Biochemist: Which surface of this pentapeptide repeat-containing protein does the antibody Fv cover?

Structural biologist: Mainly a helical stretch with acidic and hydrophobic side chains, plus neighbouring loops and strands. Every structure and outcome here comes from computational prediction, not measurement.

Biochemist: The target sequence is MNNDELRKILEAHKVWVDSMGEKGRKANLSGANLRGADLRGANLRGANLRGADLPDHTFVIMGEIYPITITNGEYLRAGCQHHSVEKWRKFSKEEIVDMDGRKALEFYPRLLDILDFYLGKGERPDWLDNTGQ

The starting binder is VH: QVQLVQSGAEVKKPGSSVKVSCKASGGISDSEAISWVRQAPGQGLEWMGRIFPFIGLANYAQKFQGRVTITADKSTSTAYMELSSLRSEDTAVYYCARQTFPPTKQMGKPFISVWGQGTAVTVSS VL: DIQMTQSPSSLSASVGDRVTITCRASQSIGSYLSWYQQKPGKAPKLLIYAASNLQSGVPSRFSGSGSGTDFTLTITSLQPEDFATYYCQQYYGLVYTFGQGTKVEIK

Folding the sequences together gives this model.
């Protein structure tokens, strides 16, 4: 699949996501060779990726309480929250609570565990050291 | 029908404090917050701060830091805003407002969806 | 704090007119912007959240657009009940801010 074909598919998919399925077209990337593709800005929610070859350090995780994608080792999307990996590791408690209240607060250590597992161990905010007591 | 019901109007002297209550008749979920917004006569809306009642985490606009305290009692689904060291320029209608996340159960950001009826606070000597 | 600047401060219009109100943020706020309608003596009412999502029960003549720093509220056919003051609000940061308001008056 060439870059122009991918761009058109992702543009139509973005319209599909933003319109809640009323406009555009859901991405069908089944069996696609996406090695070398830049997916950092893409929202892959609902896309058919069955059998696709994804770029390095790109992971689509469907079983968590939020749909999670890691793109090109640089960005993580959790639900509607799309930020760089670096930003995710530096959020304050107040910022995380502002994303989904208690549910986001309780999930955040697991989100960091997911990043550590796929991309290697990194820093965690200091305020997590105080959550036990 | 979800409603926010605020305590009644108050007349206060300069230097005193006021505490306004806001009860959520349908309850507050563990993901929701209560904001406080005021409006001086003939003026626009001014956000003061908010609390997530189940977490007990509050944050404030810089202008009110040190004078405002926002608290909640999650067992009664009631939030409180206390403003101290009152001045005449604190004369305003004080609103509480429910903040909710988008109806999809996904990470997002909370927006103010429902407002209380307002509490008039008059500060005069 | 993120400053929100509304334009115009007021306008006069007739029933049936198309009305456009703009709101500009001092920095990018993505799509984290809401619009409120307020009538005299009453609490504000949510019209639009996330820049373009119409709140349930709000008539379809209201629409919102924009992202980043520039946002627009449009009323496509002004009705008598639409004469009110309109506020934008950003909720991107932890400290929320409102625009100064736009009063829509009957001509």
């Amino acid at each position: 699949m060439n870059n122009d074909e991918l761009r058109k598919i992702l543009e139509a998919h973005k319209v599909w996501v933003d319109s809640m399925g009323e406009k555009g077209r859901k991405a069908n990337l089944s069996g696609a060779n996406l090695r070398g593709a830049d997916l950092r800005g893409a929202n892959l929610r609902g896309a058919n990726l069955r059998g696709a070859d994804l770029p390095d350090h790109t992971f689509v995780i469907m079983g968590e309480i939020y749909p999670i994608t890691i793109t090109n080792g640089e960005y993580l999307r959790a639900g509607c929250q799309h930020h760089s990996v670096e930003k995710w590791r530096k959020f304050s408690k107040e910022e995380i609570v502002d994303m989904d209240g208690r549910k986001a607060l309780e999930f955040y250590p697991r989100l960091l565990d997911i990043l550590d597992f796929y991309l290697g161990k990194g820093e965690r905010p200091d305020w997590l050291d105080n959550t036990g007591q | 029908q979800v409603q926010l019901v605020q305590s009644g109007a108050e007349v206060k002297k300069p230097g005193s404090s006021v505490k306004v209550s806001c009860k959520a008749s349908g309850g507050i979920s563990d993901s929701e917050a209560i904001s406080w917004v005021r409006q001086a006569p003939g003026q626009g809306l001014e956000w003061m701060g908010r609390i997530f009642p189940f977490i007990g985490l509050a944050n404030y606009a810089q202008k009110f830091q040190g004078r405002v305290t926002i608290t909640a009692d999650k067992s009664t689904s009631t939030a409180y805003m206390e403003l101290s060291s009152l001045r005449s320029e604190d004369t305003a209608v004080y609103y509480c407002a429910r903040q909710t996340f988008p109806p999809t159960k996904q990470m997002g950001k909370p927006f103010i969806s429902v407002w209380g009826q307002g509490t008039a606070v008059t500060v005069s000597s | 704090d993120i400053q929100m600047t509304q334009s115009p401060s007021s306008l006069s219009a007739s029933v049936g007119d198309r009305v456009t109100i703009t709101c500009r943020a001092s920095q990018s706020i993505g799509s984290y912007l809401s619009w409120y309608q307020q009538k005299p003596g009453k609490a504000p009412k949510l019209l639009i959240y996330a820049a373009s999502n119409l709140q349930s029960g709000v008539p379809s003549r209201f629409s919102g657009s924009g992202s980043g720093t520039d946002f627009t509220l449009t009323i496509t056919s002004l009705q008598p009940e639409d004469f009110a003051t309109y506020y934008c609000q950003q909720y991107y940061g932890l400290v929320y801010t409102f625009g100064q308001g736009t009063k829509v008056e009957i001509k």

Structural biologist: Numbering is sequential along each chain. Binder residues carry HC or LC, for heavy or light chain; unprefixed residues are the target's.

Biochemist: If the binder carries HC Q106N, in CDR-H3, does predicted binding get stronger?

Structural biologist: No, it stays about the same. Glutamine rests against loop residues G79 and C80, while the shorter asparagine only grazes them, Y66 and D100. That packing seems to contribute little.

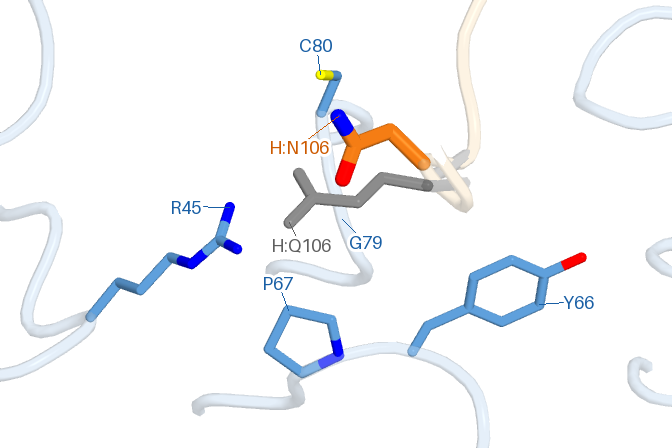
HC Q106N near target Y66, G79 and C80, with the old side chain gray, the new one orange and target residues blue. Each close-up shows one of several predicted models, with close polar atoms joined by dashes; the description keeps to bonds found in a majority of the models.

Biochemist: How would you classify HC I55V, in CDR-H2?

Structural biologist: As affinity-enhancing in the model. Isoleucine touches V97, G101, R102 and L105; valine keeps V97 and R102, and HC F52 gains contact with D98. The smaller hydrophobic side chain may let the loop settle better. This becomes the best design so far.

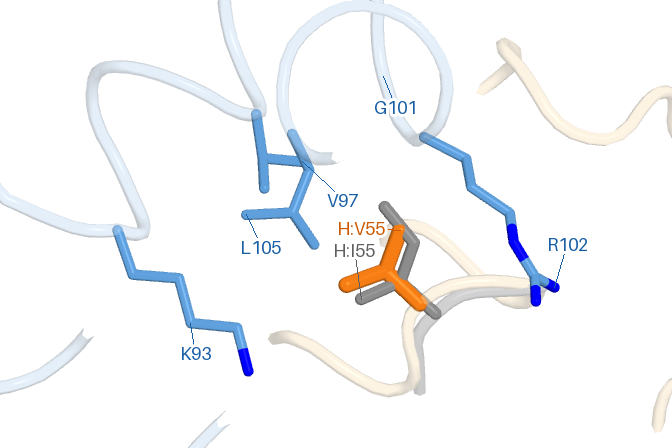
HC I55V with target V97, G101, R102 and L105.

Biochemist: True or false: LC Y92R, in CDR-L3, costs some binding.

Structural biologist: False; predicted binding is retained. Neither residue contacts the target steadily. Elsewhere, LC Y96 loses its hydrogen bond to D98, while HC D30 picks up R102. The tyrosine stays.

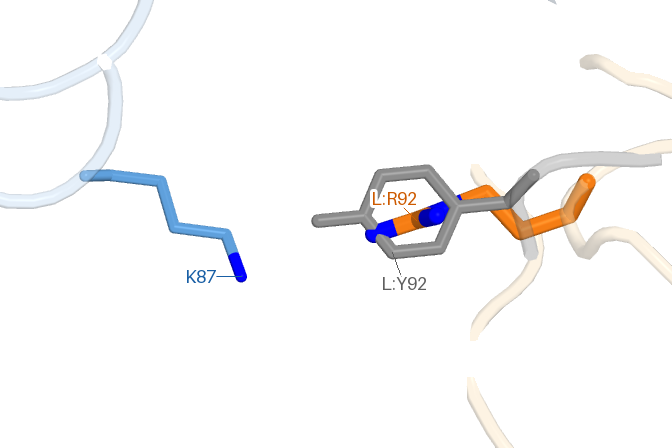
LC Y92R with target K87.

Biochemist: Compared with the best design so far, does HC V55Q with HC L57K improve binding?

Structural biologist: No, predicted binding declines. Glutamine keeps V97 but loses R102. Lysine forms a salt bridge with E94, giving up leucine's packing against K93, E94 and V97. This patch may prefer hydrophobic partners, though the substitutions' effects cannot be separated.

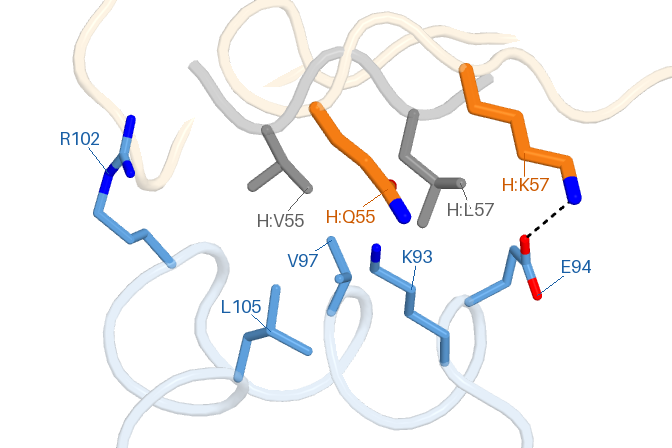
HC V55Q and HC L57K with target K93, E94, V97 and R102.

Biochemist: True or false: HC L57T with LC Y92H favors binding.

Structural biologist: False; the pair is predicted to disfavor it. The small, polar threonine holds none of leucine's contacts, and histidine, like tyrosine, has no steady partner. Lost packing is a plausible cause, but histidine may contribute.

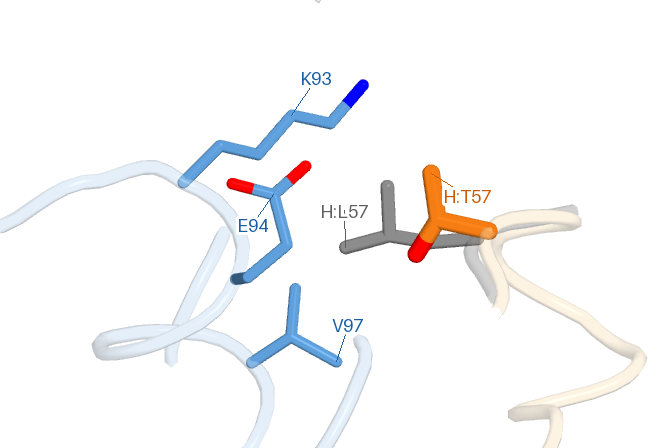
HC L57T with target K93, E94 and V97.

Biochemist: Is the HC Q106F variant going to bind worse?

Structural biologist: Yes, worse in the model. Glutamine now only brushes Y66, G79 and C80, whereas the ring lies against R45, P67 and G79. Added contact does not explain a loss; perhaps these loops accommodate a small amide more easily than a bulky aromatic.

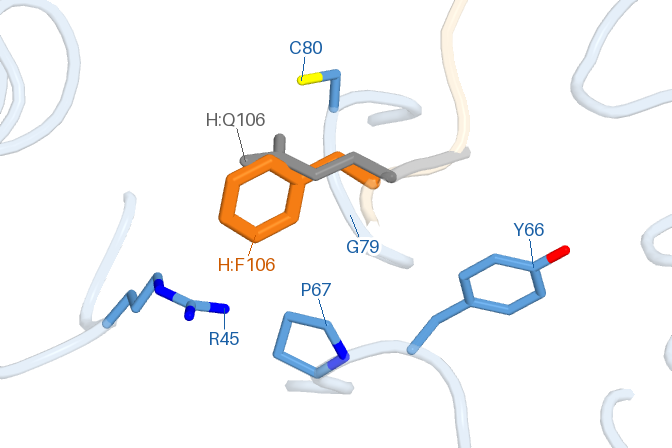
HC Q106F with target R45, Y66, P67, G79 and C80.

Biochemist: Would HC L57V strengthen binding?

Structural biologist: No, it is expected to stay about the same, so leucine remains. Valine loses V97 but still meets K93 and E94. It resembles threonine in shape, which hints that hydrophobic character matters more than length here.

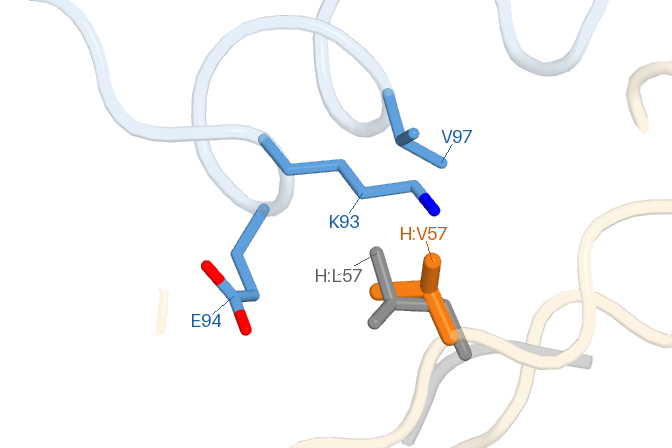
HC L57V with target K93, E94 and V97.

Biochemist: Is HC R50E with HC G108L enhancing, reducing or neutral?

Structural biologist: Strongly affinity-reducing, by prediction. The variant has no reliable pose, so its contacts are unknown. Beforehand, HC R50 forms a salt bridge with D98, and the HC G108 backbone hydrogen-bonds to Q81 and M99. Glutamate could repel D98, and leucine could crowd that close backbone approach; either might be responsible.

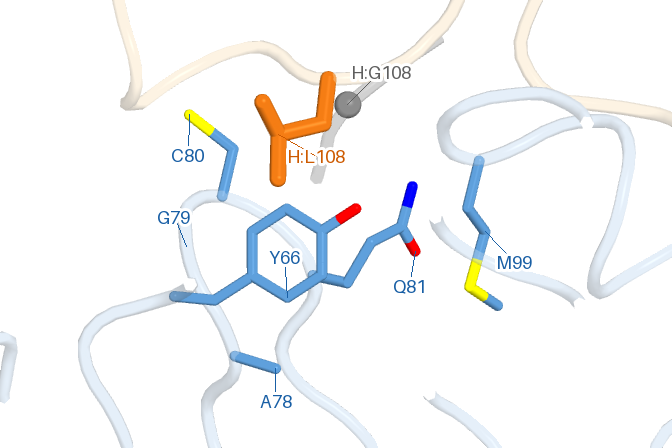
HC G108L, laid onto the earlier design's pose, with target C80, Q81 and M99.

Biochemist: True or false: HC S31Y, in CDR-H1, with LC G93S weakens binding.

Structural biologist: False; computed binding holds level, and neither is kept. HC S31 only skims D100 and G101, while tyrosine reaches K103. LC G93's faint contact with D98 disappears. HC F54 gains V97, G101 and R102 as HC V55 loses V97 and R102, so gains and losses may cancel.

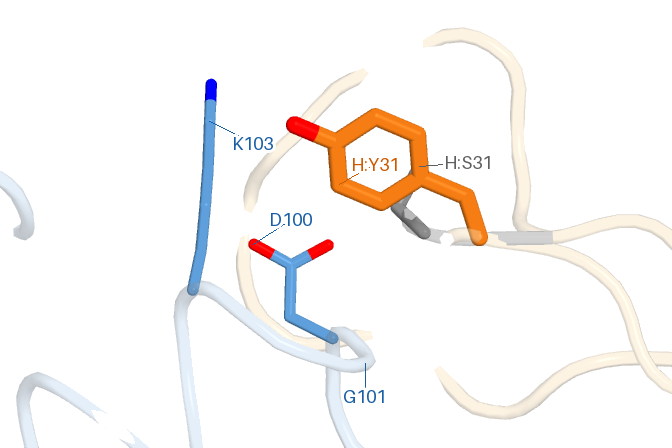
HC S31Y with target D100, G101 and K103.

Biochemist: Does HC R50Y with HC L57E improve on the best design so far?

Structural biologist: No, modelled binding declines. Tyrosine reduces the D98 salt bridge to a hydrogen bond. Glutamate pairs with K93, but leaves V97 and sits near the like-charged E94. Both could hurt this acidic face, and neither is isolated.

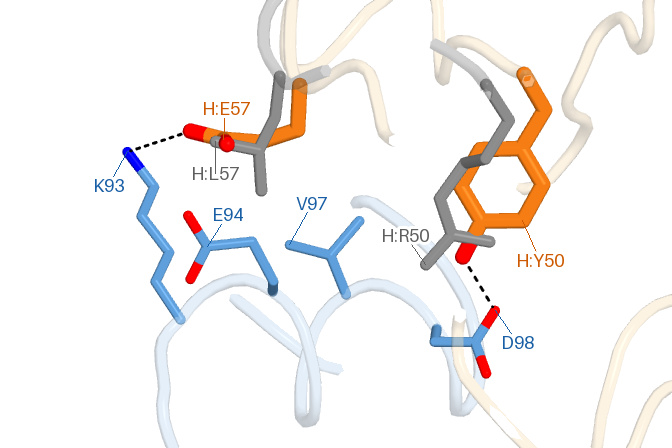
HC R50Y and HC L57E with target K93, E94, V97 and D98.

Biochemist: True or false: LC Y92H with LC L94F favors binding.

Structural biologist: False; the prediction is weaker binding. Histidine again has no steady contact, and phenylalanine covers E94, E95 and D98 as leucine does. However, HC F52 loses D98, HC L57 loses K93 and HC M107 loses A78. The ring may nudge the heavy chain, though histidine, present in both weakened variants that carry it, remains a suspect.

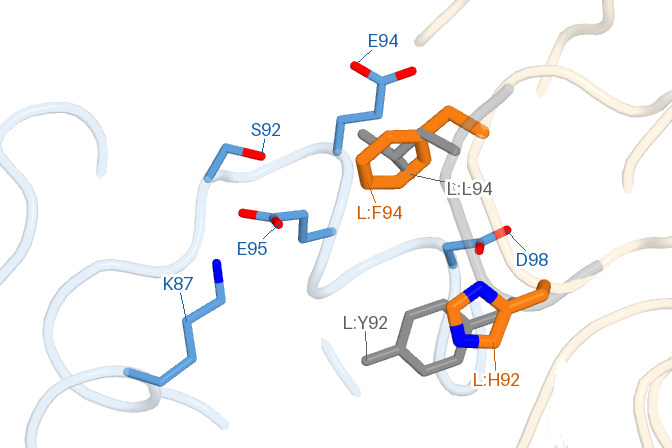
LC L94F and LC Y92H with target K87, E94, E95 and D98.

Biochemist: Will HC F101R, in CDR-H3, with LC N53S, in CDR-L2, bind worse?

Structural biologist: No, better in the model, and both are carried forward. Phenylalanine lies against D98, M99 and D100; arginine forms a salt bridge with D100, despite nearby K103. HC D30 and HC S31 gain hydrogen bonds to the backbone of R102 and D100, respectively, while HC G108 loses its own. LC position 53 has no steady contact either way, so charge pairing is the likelier, though unproven, explanation.

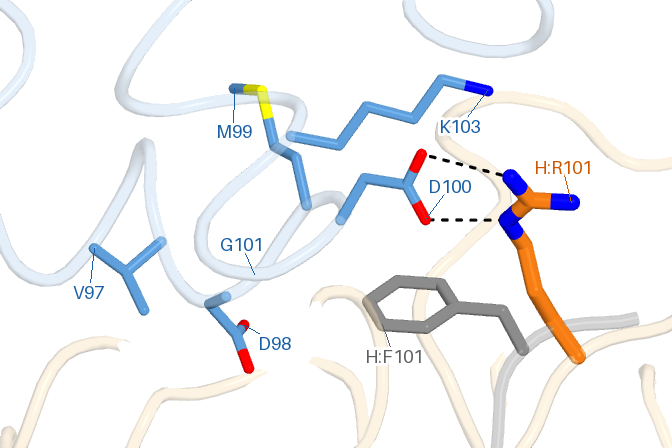
HC F101R with target D98, M99, D100 and K103.

Biochemist: If the binder carries HC F52A, in CDR-H2, does binding get stronger?

Structural biologist: No, it is predicted to weaken. The ring covers V97, D98 and G101, whereas alanine hardly reaches V97. HC S31 also loses D100. New hydrogen bonds from HC R101 to the target backbone apparently cannot replace that packing.

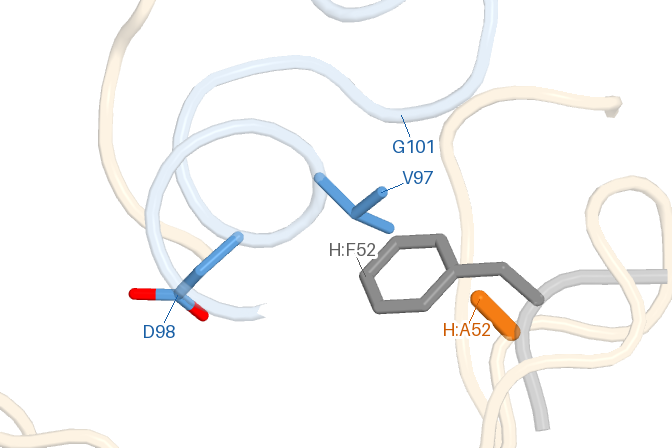
HC F52A with target V97, D98 and G101.

Biochemist: How do you classify HC S31F with HC F54L?

Structural biologist: As predicted to enhance affinity, making this the best design so far. HC F31 rests on D100 without serine's hydrogen bonds, and HC L54 keeps phenylalanine's contact with R102. HC D30 gains a backbone hydrogen bond with K103 and HC M107 reaches W88, although HC R101 loses packing on D100 and LC L94 loses E95. The loops may seat better, but neither substitution can claim the credit alone.

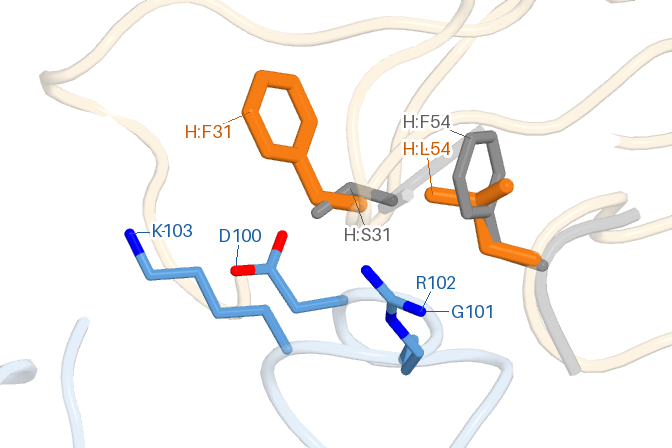
HC S31F and HC F54L with target D100, G101, R102 and K103.

Biochemist: True or false: HC T104D, in CDR-H3, costs binding.

Structural biologist: False; modelled binding is retained, and threonine stays. Both side chains lean on loop residue M20, and the added charge finds no partner.

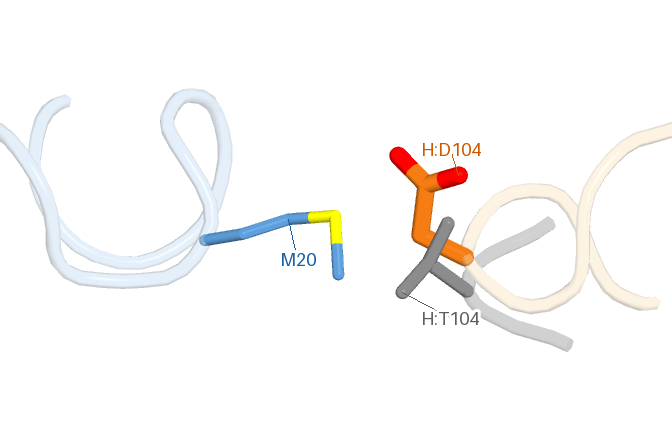
HC T104D with target M20.

Biochemist: Which design is best overall?

Structural biologist: The one with HC S31F, HC F54L, HC I55V, HC F101R and LC N53S. It has a confidently modelled interface and is predicted to bind far better than the start.

Its sequence is VH: QVQLVQSGAEVKKPGSSVKVSCKASGGISDFEAISWVRQAPGQGLEWMGRIFPLVGLANYAQKFQGRVTITADKSTSTAYMELSSLRSEDTAVYYCARQTRPPTKQMGKPFISVWGQGTAVTVSS VL: DIQMTQSPSSLSASVGDRVTITCRASQSIGSYLSWYQQKPGKAPKLLIYAASSLQSGVPSRFSGSGSGTDFTLTITSLQPEDFATYYCQQYYGLVYTFGQGTKVEIK

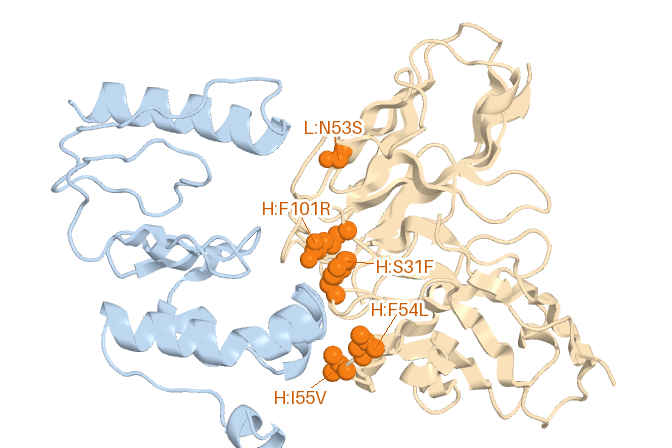
The final complex, with the target pale blue, the binder pale orange and side chains that differ from the start as orange spheres.

Biochemist: So what does this target want?

Structural biologist: The predictions favor positive charge facing its aspartates: HC R50 and HC K109 at D98, with a hydrogen bond from LC Y96, and HC R101 at D100. Around V97 and R102 they favor the HC F52 ring and modest hydrophobic side chains at HC 54, 55 and 57, with HC F31 nearby on D100. HC M107, never varied, nestles among Y66, A78, W88, M99 and A104.

Avoid alanine at HC 52 and phenylalanine at HC 106. On evidence from paired substitutions only, be wary of replacing HC R50, enlarging HC G108 or LC L94, placing histidine at LC 92, or making HC 55 and 57 polar or charged.